Engineer: The binder covers a mostly helical surface of a PE domain-containing protein from Mycobacteriales, where leucines and phenylalanines lie among polar and charged residues.

The target sequence is: MSENQLAVDPSQLRSSAAQLDALAERLETTLSTHVPGLQVPASGIDEVSVRAADTFNSVADGFGADAGDAARELRKIAAVLRLQANSFGRAEDTNTTTFLA

The starting 94-residue minibinder is: SLPGLSPEQRERLARAAERQAEKVTSRFEAAAAEQAGDVDVRSRIRLLHAAALAYAGFVDEAREILREVREDLSPAVRHPYEEIESEVEELASQ

Computed backbone of the complex, before any changes:
């Protein structure tokens, strides 16, 4: 039975890497793009509304930095998956060359 | 679902998700302690927490926070709530 051959597929590795890169991009873009929409509405200029906006913006800035760190980790894993997919192809080429040599 | 990942790669992804959740939780707890009397500000901070949890793969936990925010939902927070709820459910469908 060749079920082990079906468990590792370079195209699956590349697809998973693309999904991780897309998630990383969405994490950075959604949070950095949508954080302003989470701000306290600018409908009032009263002190309470301004203080609430300042507090939220401070937390949001820290969260944006943390999201950037998380996105970098996702992209590192995606890069490893692509290298494994490429190495799988080169391992086959190397094995073929070795047999012929 | 992410086919093809090794057990080590799945663990690395899980740890990255846990670190994100821990950083957000730490920020929310600090901010909540400073804003105990302003429900609308706390609700917006909790919405960020829910979003971070959902991106980290903790959708059930994110939904629980959203449920709690919904119980005290004011007009000032309604639009941000709806945006984050939609994002959480979209992530849940992936």
């Amino acid at each position: 039975m060749s079920e082990n051959q079906l468990a590792v597929d370079p195209s699956q590795l590349r697809s998973s890497a693309a999904q991780l890169d897309a998630l990383a991009e969405r994490l950075e873009t959604t949070l950095s793009t949508h954080v302003p929409g989470l701000q306290v509405p600018a409908s009032g200029i009263d002190e309470v509304s301004v203080r609430a906006a300042d507090t939220f913006n401070s937390v949001a800035d820290g969260f944006g930095a943390d999201a950037g760190d998380a996105a970098r980790e996702l992209r590192k894993i995606a890069a490893v998956l692509r290298l494994q997919a490429n190495s799988f192809g080169r391992a086959e080429d190397t094995n073929t060359t070795t047999f012929l040599a | 679902s992410l086919p093809g990942l090794s057990p080590e790669q799945r663990e690395r992804l899980a740890r990255a998700a846990e670190r994100q959740a821990e950083k957000v939780t730490s920020r929310f707890e600090a901010a909540a302690a400073e804003q105990a009397g302003d429900v609308d500000v706390r609700s917006r901070i909790r919405l960020l927490h829910a979003a971070a949890l959902a991106y980290a793969g903790f959708v059930d936990e994110a939904r629980e926070i959203l449920r709690e925010v919904r119980e005290d939902l004011s007009p000032a927070v309604r639009h941000p709530y709806e945006e984050i709820e939609s994002e959480v459910e979209e992530l849940a469908s992936q």

Analyst: Every structure and binding effect here is computed, with no laboratory measurement behind it. Substitutions are always in the binder.

Engineer: Quick check on glutamine 20 to phenylalanine: predicted gain, loss, or wash?

Analyst: A large predicted gain, making this mutant the incumbent, the design that further substitutions build on. In helix 1, Gln20 rests against target Asp66 and Ala70. The ring keeps those and adds Leu27, Phe63 and Ala67, probably filling a hydrophobic hollow that suits an amide poorly.

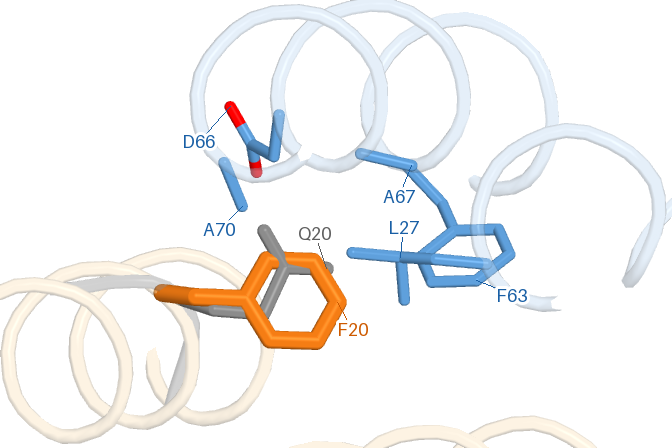
Glutamine 20 (gray) to phenylalanine (orange), with target Leu27, Phe63, Asp66, Ala67 and Ala70 in blue. Throughout, dashed lines are the polar contacts of just the one model drawn; the description keeps to bonds found in a majority of the models.

Engineer: In which direction does leucine 2 to serine push predicted binding?

Analyst: Sharply downward. From the N-terminal loop, Leu2 lies against target Ser16, Gln19 and Leu20. Serine holds no steady contact, presumably being too small and polar to cover that patch.

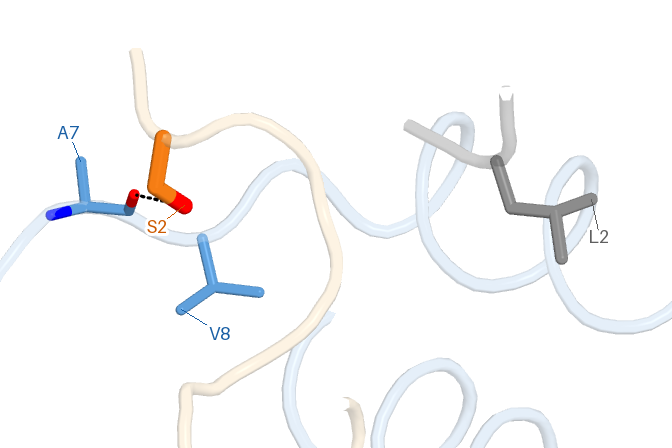
Leucine 2 to serine near target Ala7 and Val8, with the old binder laid onto the new pose.

Engineer: Relative to the incumbent, would phenylalanine 20 to isoleucine be expected to raise or lower binding?

Analyst: Lower it greatly, most likely. The mutant cannot be placed reliably, so its contacts are unknown. A shorter, branched side chain may fail to fill the ring's space.

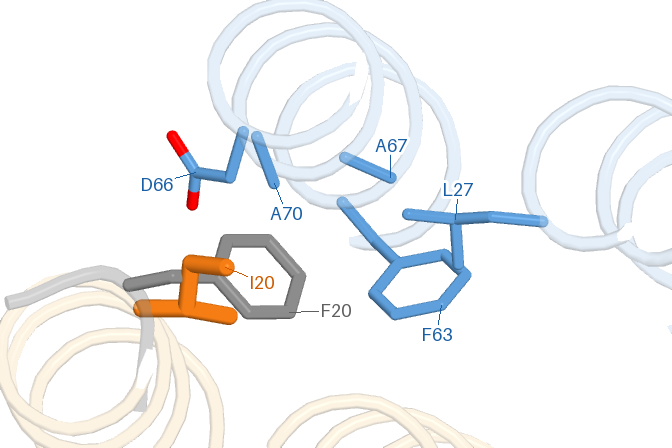
Phenylalanine 20 to isoleucine, with target Leu27, Phe63 and Ala67.

Engineer: Leucine 47 to tryptophan with isoleucine 84 to tyrosine: gain, loss, or wash?

Analyst: A predicted loss. Position 47 in helix 2 lets go of target Leu38, while position 84 in helix 4 moves from target His34 to Leu38. The bulkier rings may fit poorly, but neither can be blamed alone.

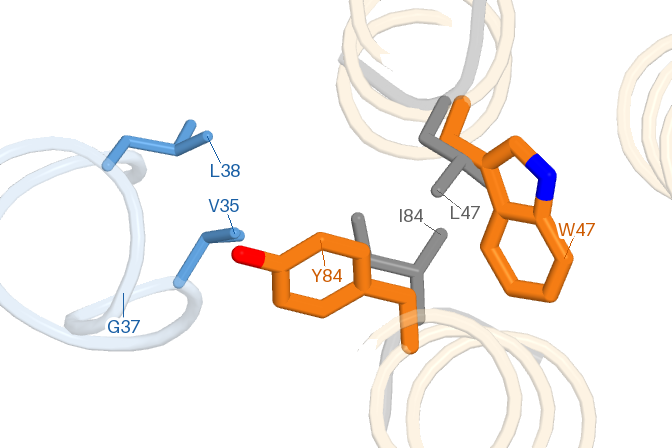
Leucine 47 to tryptophan and isoleucine 84 to tyrosine near target Val35, Gly37 and Leu38, with the old binder laid onto the new pose.

Engineer: Which way does lysine 23 to arginine push modelled binding?

Analyst: Nowhere much. Either side chain reaches from helix 1 to touch target Asp66 and form a salt bridge with Asp69. Lys23 stays.

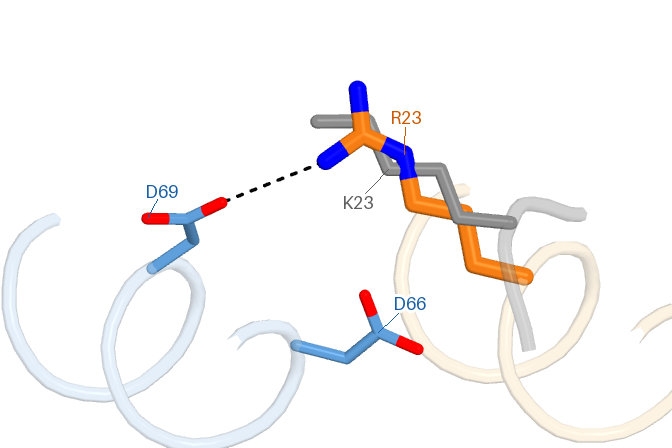
Lysine 23 to arginine, with target Asp66 and Asp69.

Engineer: Would phenylalanine 20 to asparagine be expected to raise or lower binding?

Analyst: Lower it, by a lot. Asparagine only grazes target Leu27, Asp66 and Ala67 and loses Phe63 and Ala70. Together with glutamine and isoleucine, it suggests that this hollow needs both size and hydrophobicity.

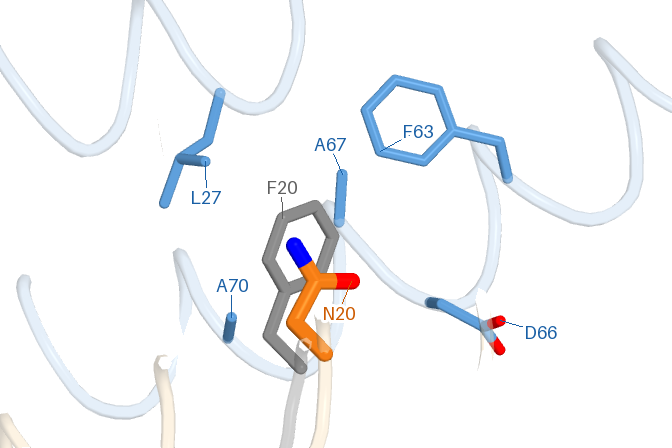
Phenylalanine 20 to asparagine, with target Leu27, Phe63 and Asp66.

Engineer: Quick check on arginine 27 to histidine: gain, loss, or wash?

Analyst: A predicted wash, so Arg27 stays. In helix 1, it touches target Val59 and Gly62 and pairs with the charge of Asp66. Histidine offers a hydrogen bond to Asp66, which may be an adequate replacement.

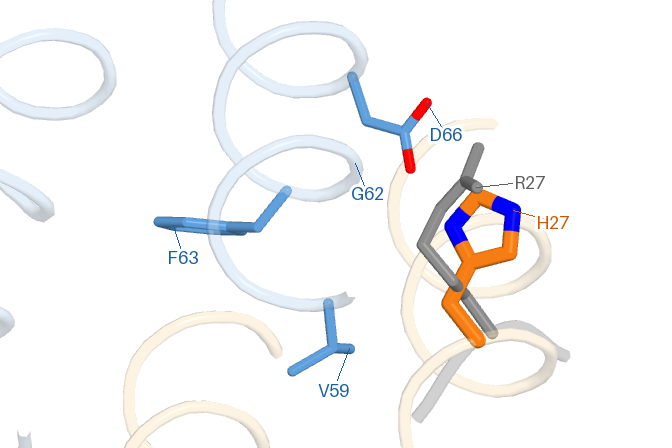
Arginine 27 to histidine, with target Val59, Gly62 and Asp66.

Engineer: Where does arginine 27 to threonine, with glutamate 87 to tryptophan, push predicted binding?

Analyst: Downward. Thr27 merely brushes target Val59 and Asp66. In helix 4, position 87 trades a salt bridge with target Arg26 for packing against His34. Losing the charge pairs plausibly hurts, though their shares cannot be separated.

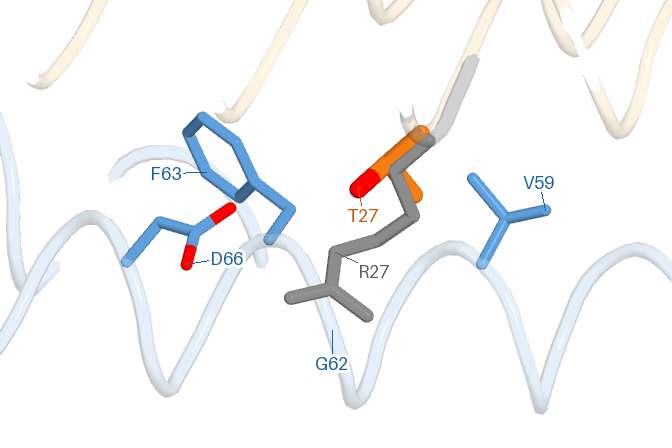
Arginine 27 to threonine, with target Val59, Gly62 and Asp66.

Engineer: Against the incumbent, should phenylalanine 28 to methionine with leucine 47 to tyrosine raise or lower binding?

Analyst: Neither; predicted binding is about unchanged, and neither is kept. Methionine in helix 1 covers target Val59 and Phe63 as the ring does. Tyr47 loses target Leu38, hinting that this contact from position 47 is dispensable.

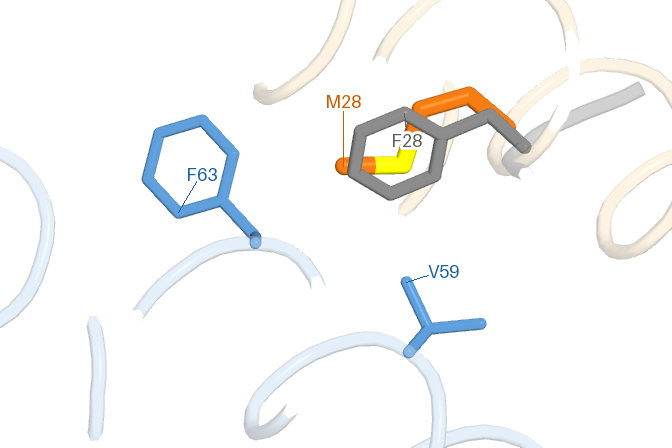
Phenylalanine 28 to methionine, with target Val59 and Phe63.

Engineer: Arginine 27 to isoleucine with glutamate 87 to glutamine: gain, loss, or wash?

Analyst: A large predicted loss. Ile27 still meets target Val59 and Gly62, and Gln87 skims target Val35, but the salt bridges to Asp66 and Arg26 vanish. Again, removing both charges together looks costly.

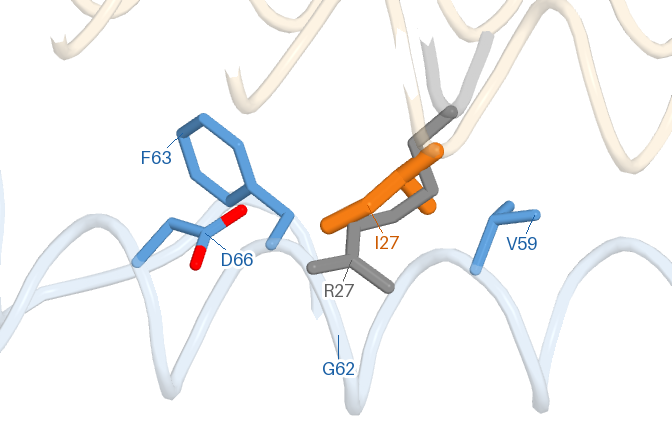
Arginine 27 to isoleucine, with target Val59, Gly62 and Asp66.

Engineer: In which direction does leucine 13 to methionine, with lysine 23 to tyrosine, move computed binding?

Analyst: Steeply downward. In the incumbent's helix 1, Leu13 sits against target Leu20 and Lys23 pairs with target Asp69. The mutant has no trustworthy bound arrangement, so contacts cannot explain the drop.

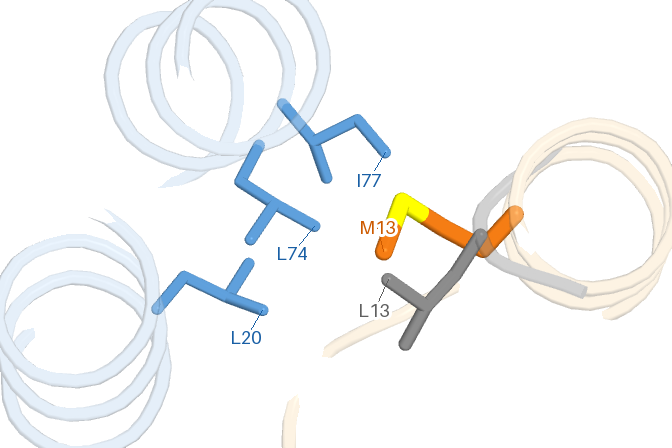
Leucine 13 to methionine near target Leu20, Leu74 and Ile77, with the mutant laid onto the earlier design's pose.

Engineer: Would proline 80 to leucine be expected to raise or lower binding?

Analyst: Neither, most likely. This helix 4 position exchanges target Gly37 for His34, apparently an even trade, and the incumbent stands.

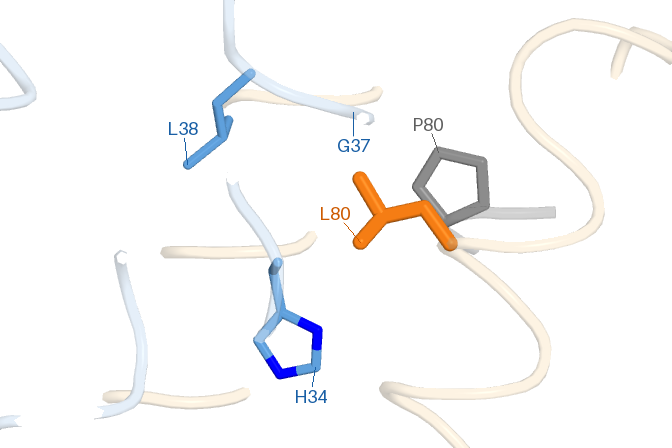
Proline 80 to leucine, with target His34, Gly37 and Leu38.

Engineer: Alanine 16 to threonine with proline 80 to phenylalanine: gain, loss, or wash?

Analyst: A predicted gain, and both join the incumbent. Thr16 in helix 1 keeps target Glu73 and adds Ala70, while Phe80 keeps target Gly37 and adds His34. Each seems to cover more surface, and either or both could be responsible.

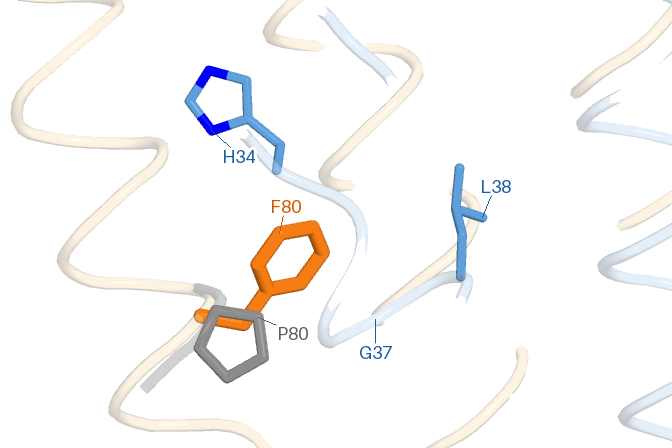
Proline 80 to phenylalanine, with target His34, Gly37 and Leu38.

Engineer: Which way does lysine 23 to glycine push predicted binding?

Analyst: It stays about level, and Lys23 remains. Glycine gives up the salt bridge to target Asp69 and scarcely reaches Asp66. That bridge may be worth little, as is common where water competes for the charges.

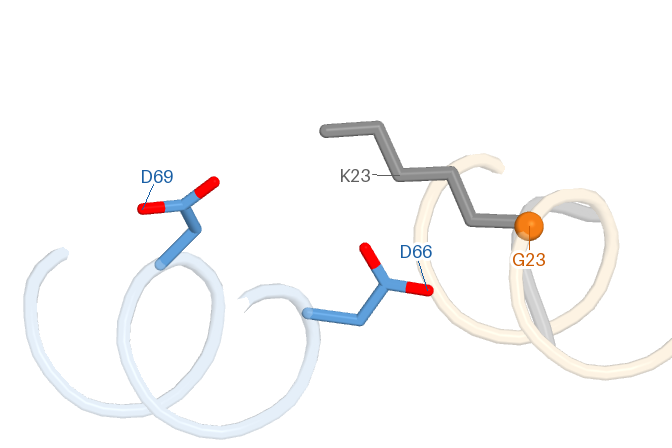
Lysine 23 to glycine, with target Asp66 and Asp69.

Engineer: Relative to the incumbent, should arginine 12 to leucine raise or lower binding?

Analyst: Neither is expected, so Arg12 stays. Leucine at this helix 1 position retains contact with target Ile77 but loses the bridge to Glu73, another charge pair that appears optional.

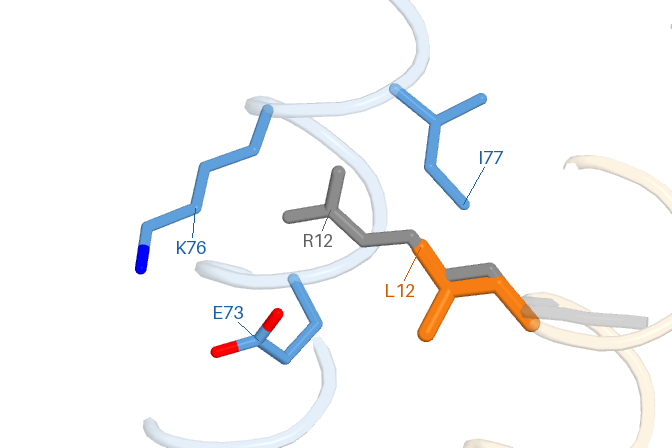
Arginine 12 to leucine, with target Glu73, Lys76 and Ile77.

Engineer: Leucine 2 to serine, now in this incumbent: gain, loss, or wash?

Analyst: A predicted loss. Packing against target Ser16, Gln19 and Leu20 shrinks to a faint touch on Gln19. The leucine seems to anchor the loop in both backgrounds.

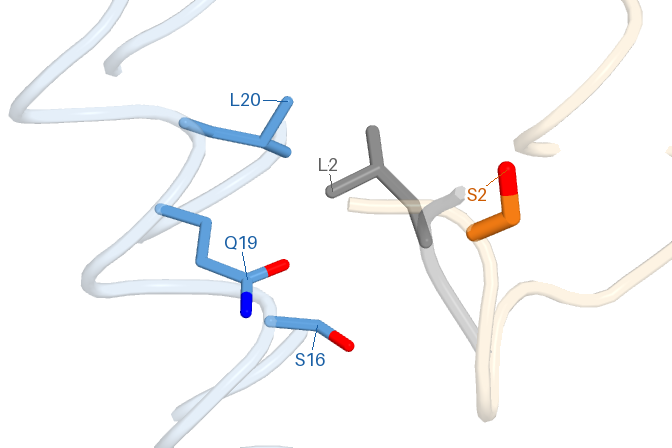
Leucine 2 to serine, with target Ser16, Gln19 and Leu20.

Engineer: In which direction does alanine 17 to leucine push modelled binding?

Analyst: Upward, and this mutant becomes the incumbent. Ala17 in helix 1 has no steady partner, whereas leucine reaches target Leu23 and Leu74, probably burying hydrophobic surface beyond a methyl group's reach.

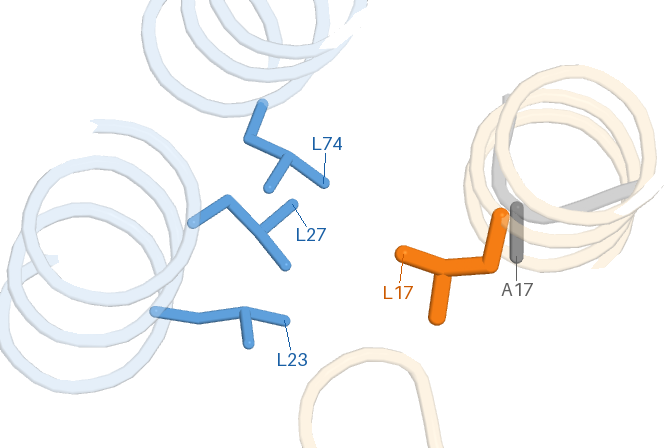
Alanine 17 to leucine, with target Leu23, Leu27 and Leu74.

Engineer: Which design comes out best overall?

Analyst: The one carrying Thr16, Leu17, Phe20 and Phe80. It is predicted to bind far better than the start, with a confidently modelled interface.

Its sequence is: SLPGLSPEQRERLARTLERFAEKVTSRFEAAAAEQAGDVDVRSRIRLLHAAALAYAGFVDEAREILREVREDLSPAVRHFYEEIESEVEELASQ

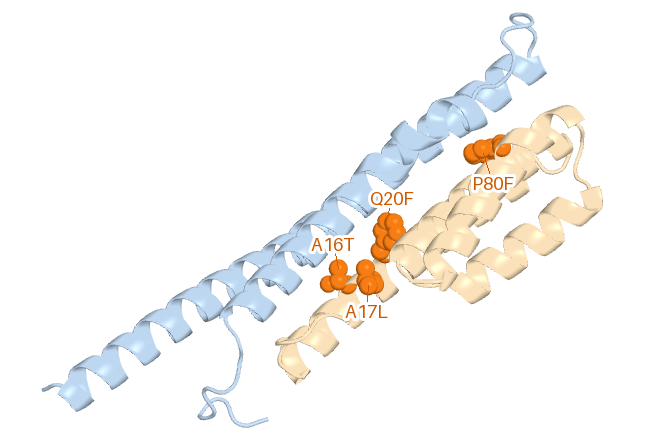
The final complex, with the target pale blue, the binder pale orange and side chains that differ from the start as orange spheres.

Engineer: What does this target want from a binder?

Analyst: The predictions favor well-fitted hydrophobic side chains: phenylalanine at binder position 20 against target Leu27 and Phe63, leucine at 17 against target Leu23 and Leu74, and leucine at 2 against target Leu20. They also favor the binder's Thr16 and Phe80 as a pair.

Charge matters unevenly. The salt bridges from binder positions 12 and 23 each look expendable. It appears safer to keep a polar partner for target Asp66 at 27 along with glutamate at 87, although in the final design that glutamate hydrogen-bonds to target His34 instead of pairing with Arg26.

The predictions disfavor glutamine, asparagine or isoleucine at 20, serine at 2, and stripping the charges from 27 and 87 together. They also count against combining Trp47 with Tyr84, or Met13 with Tyr23, in the binder.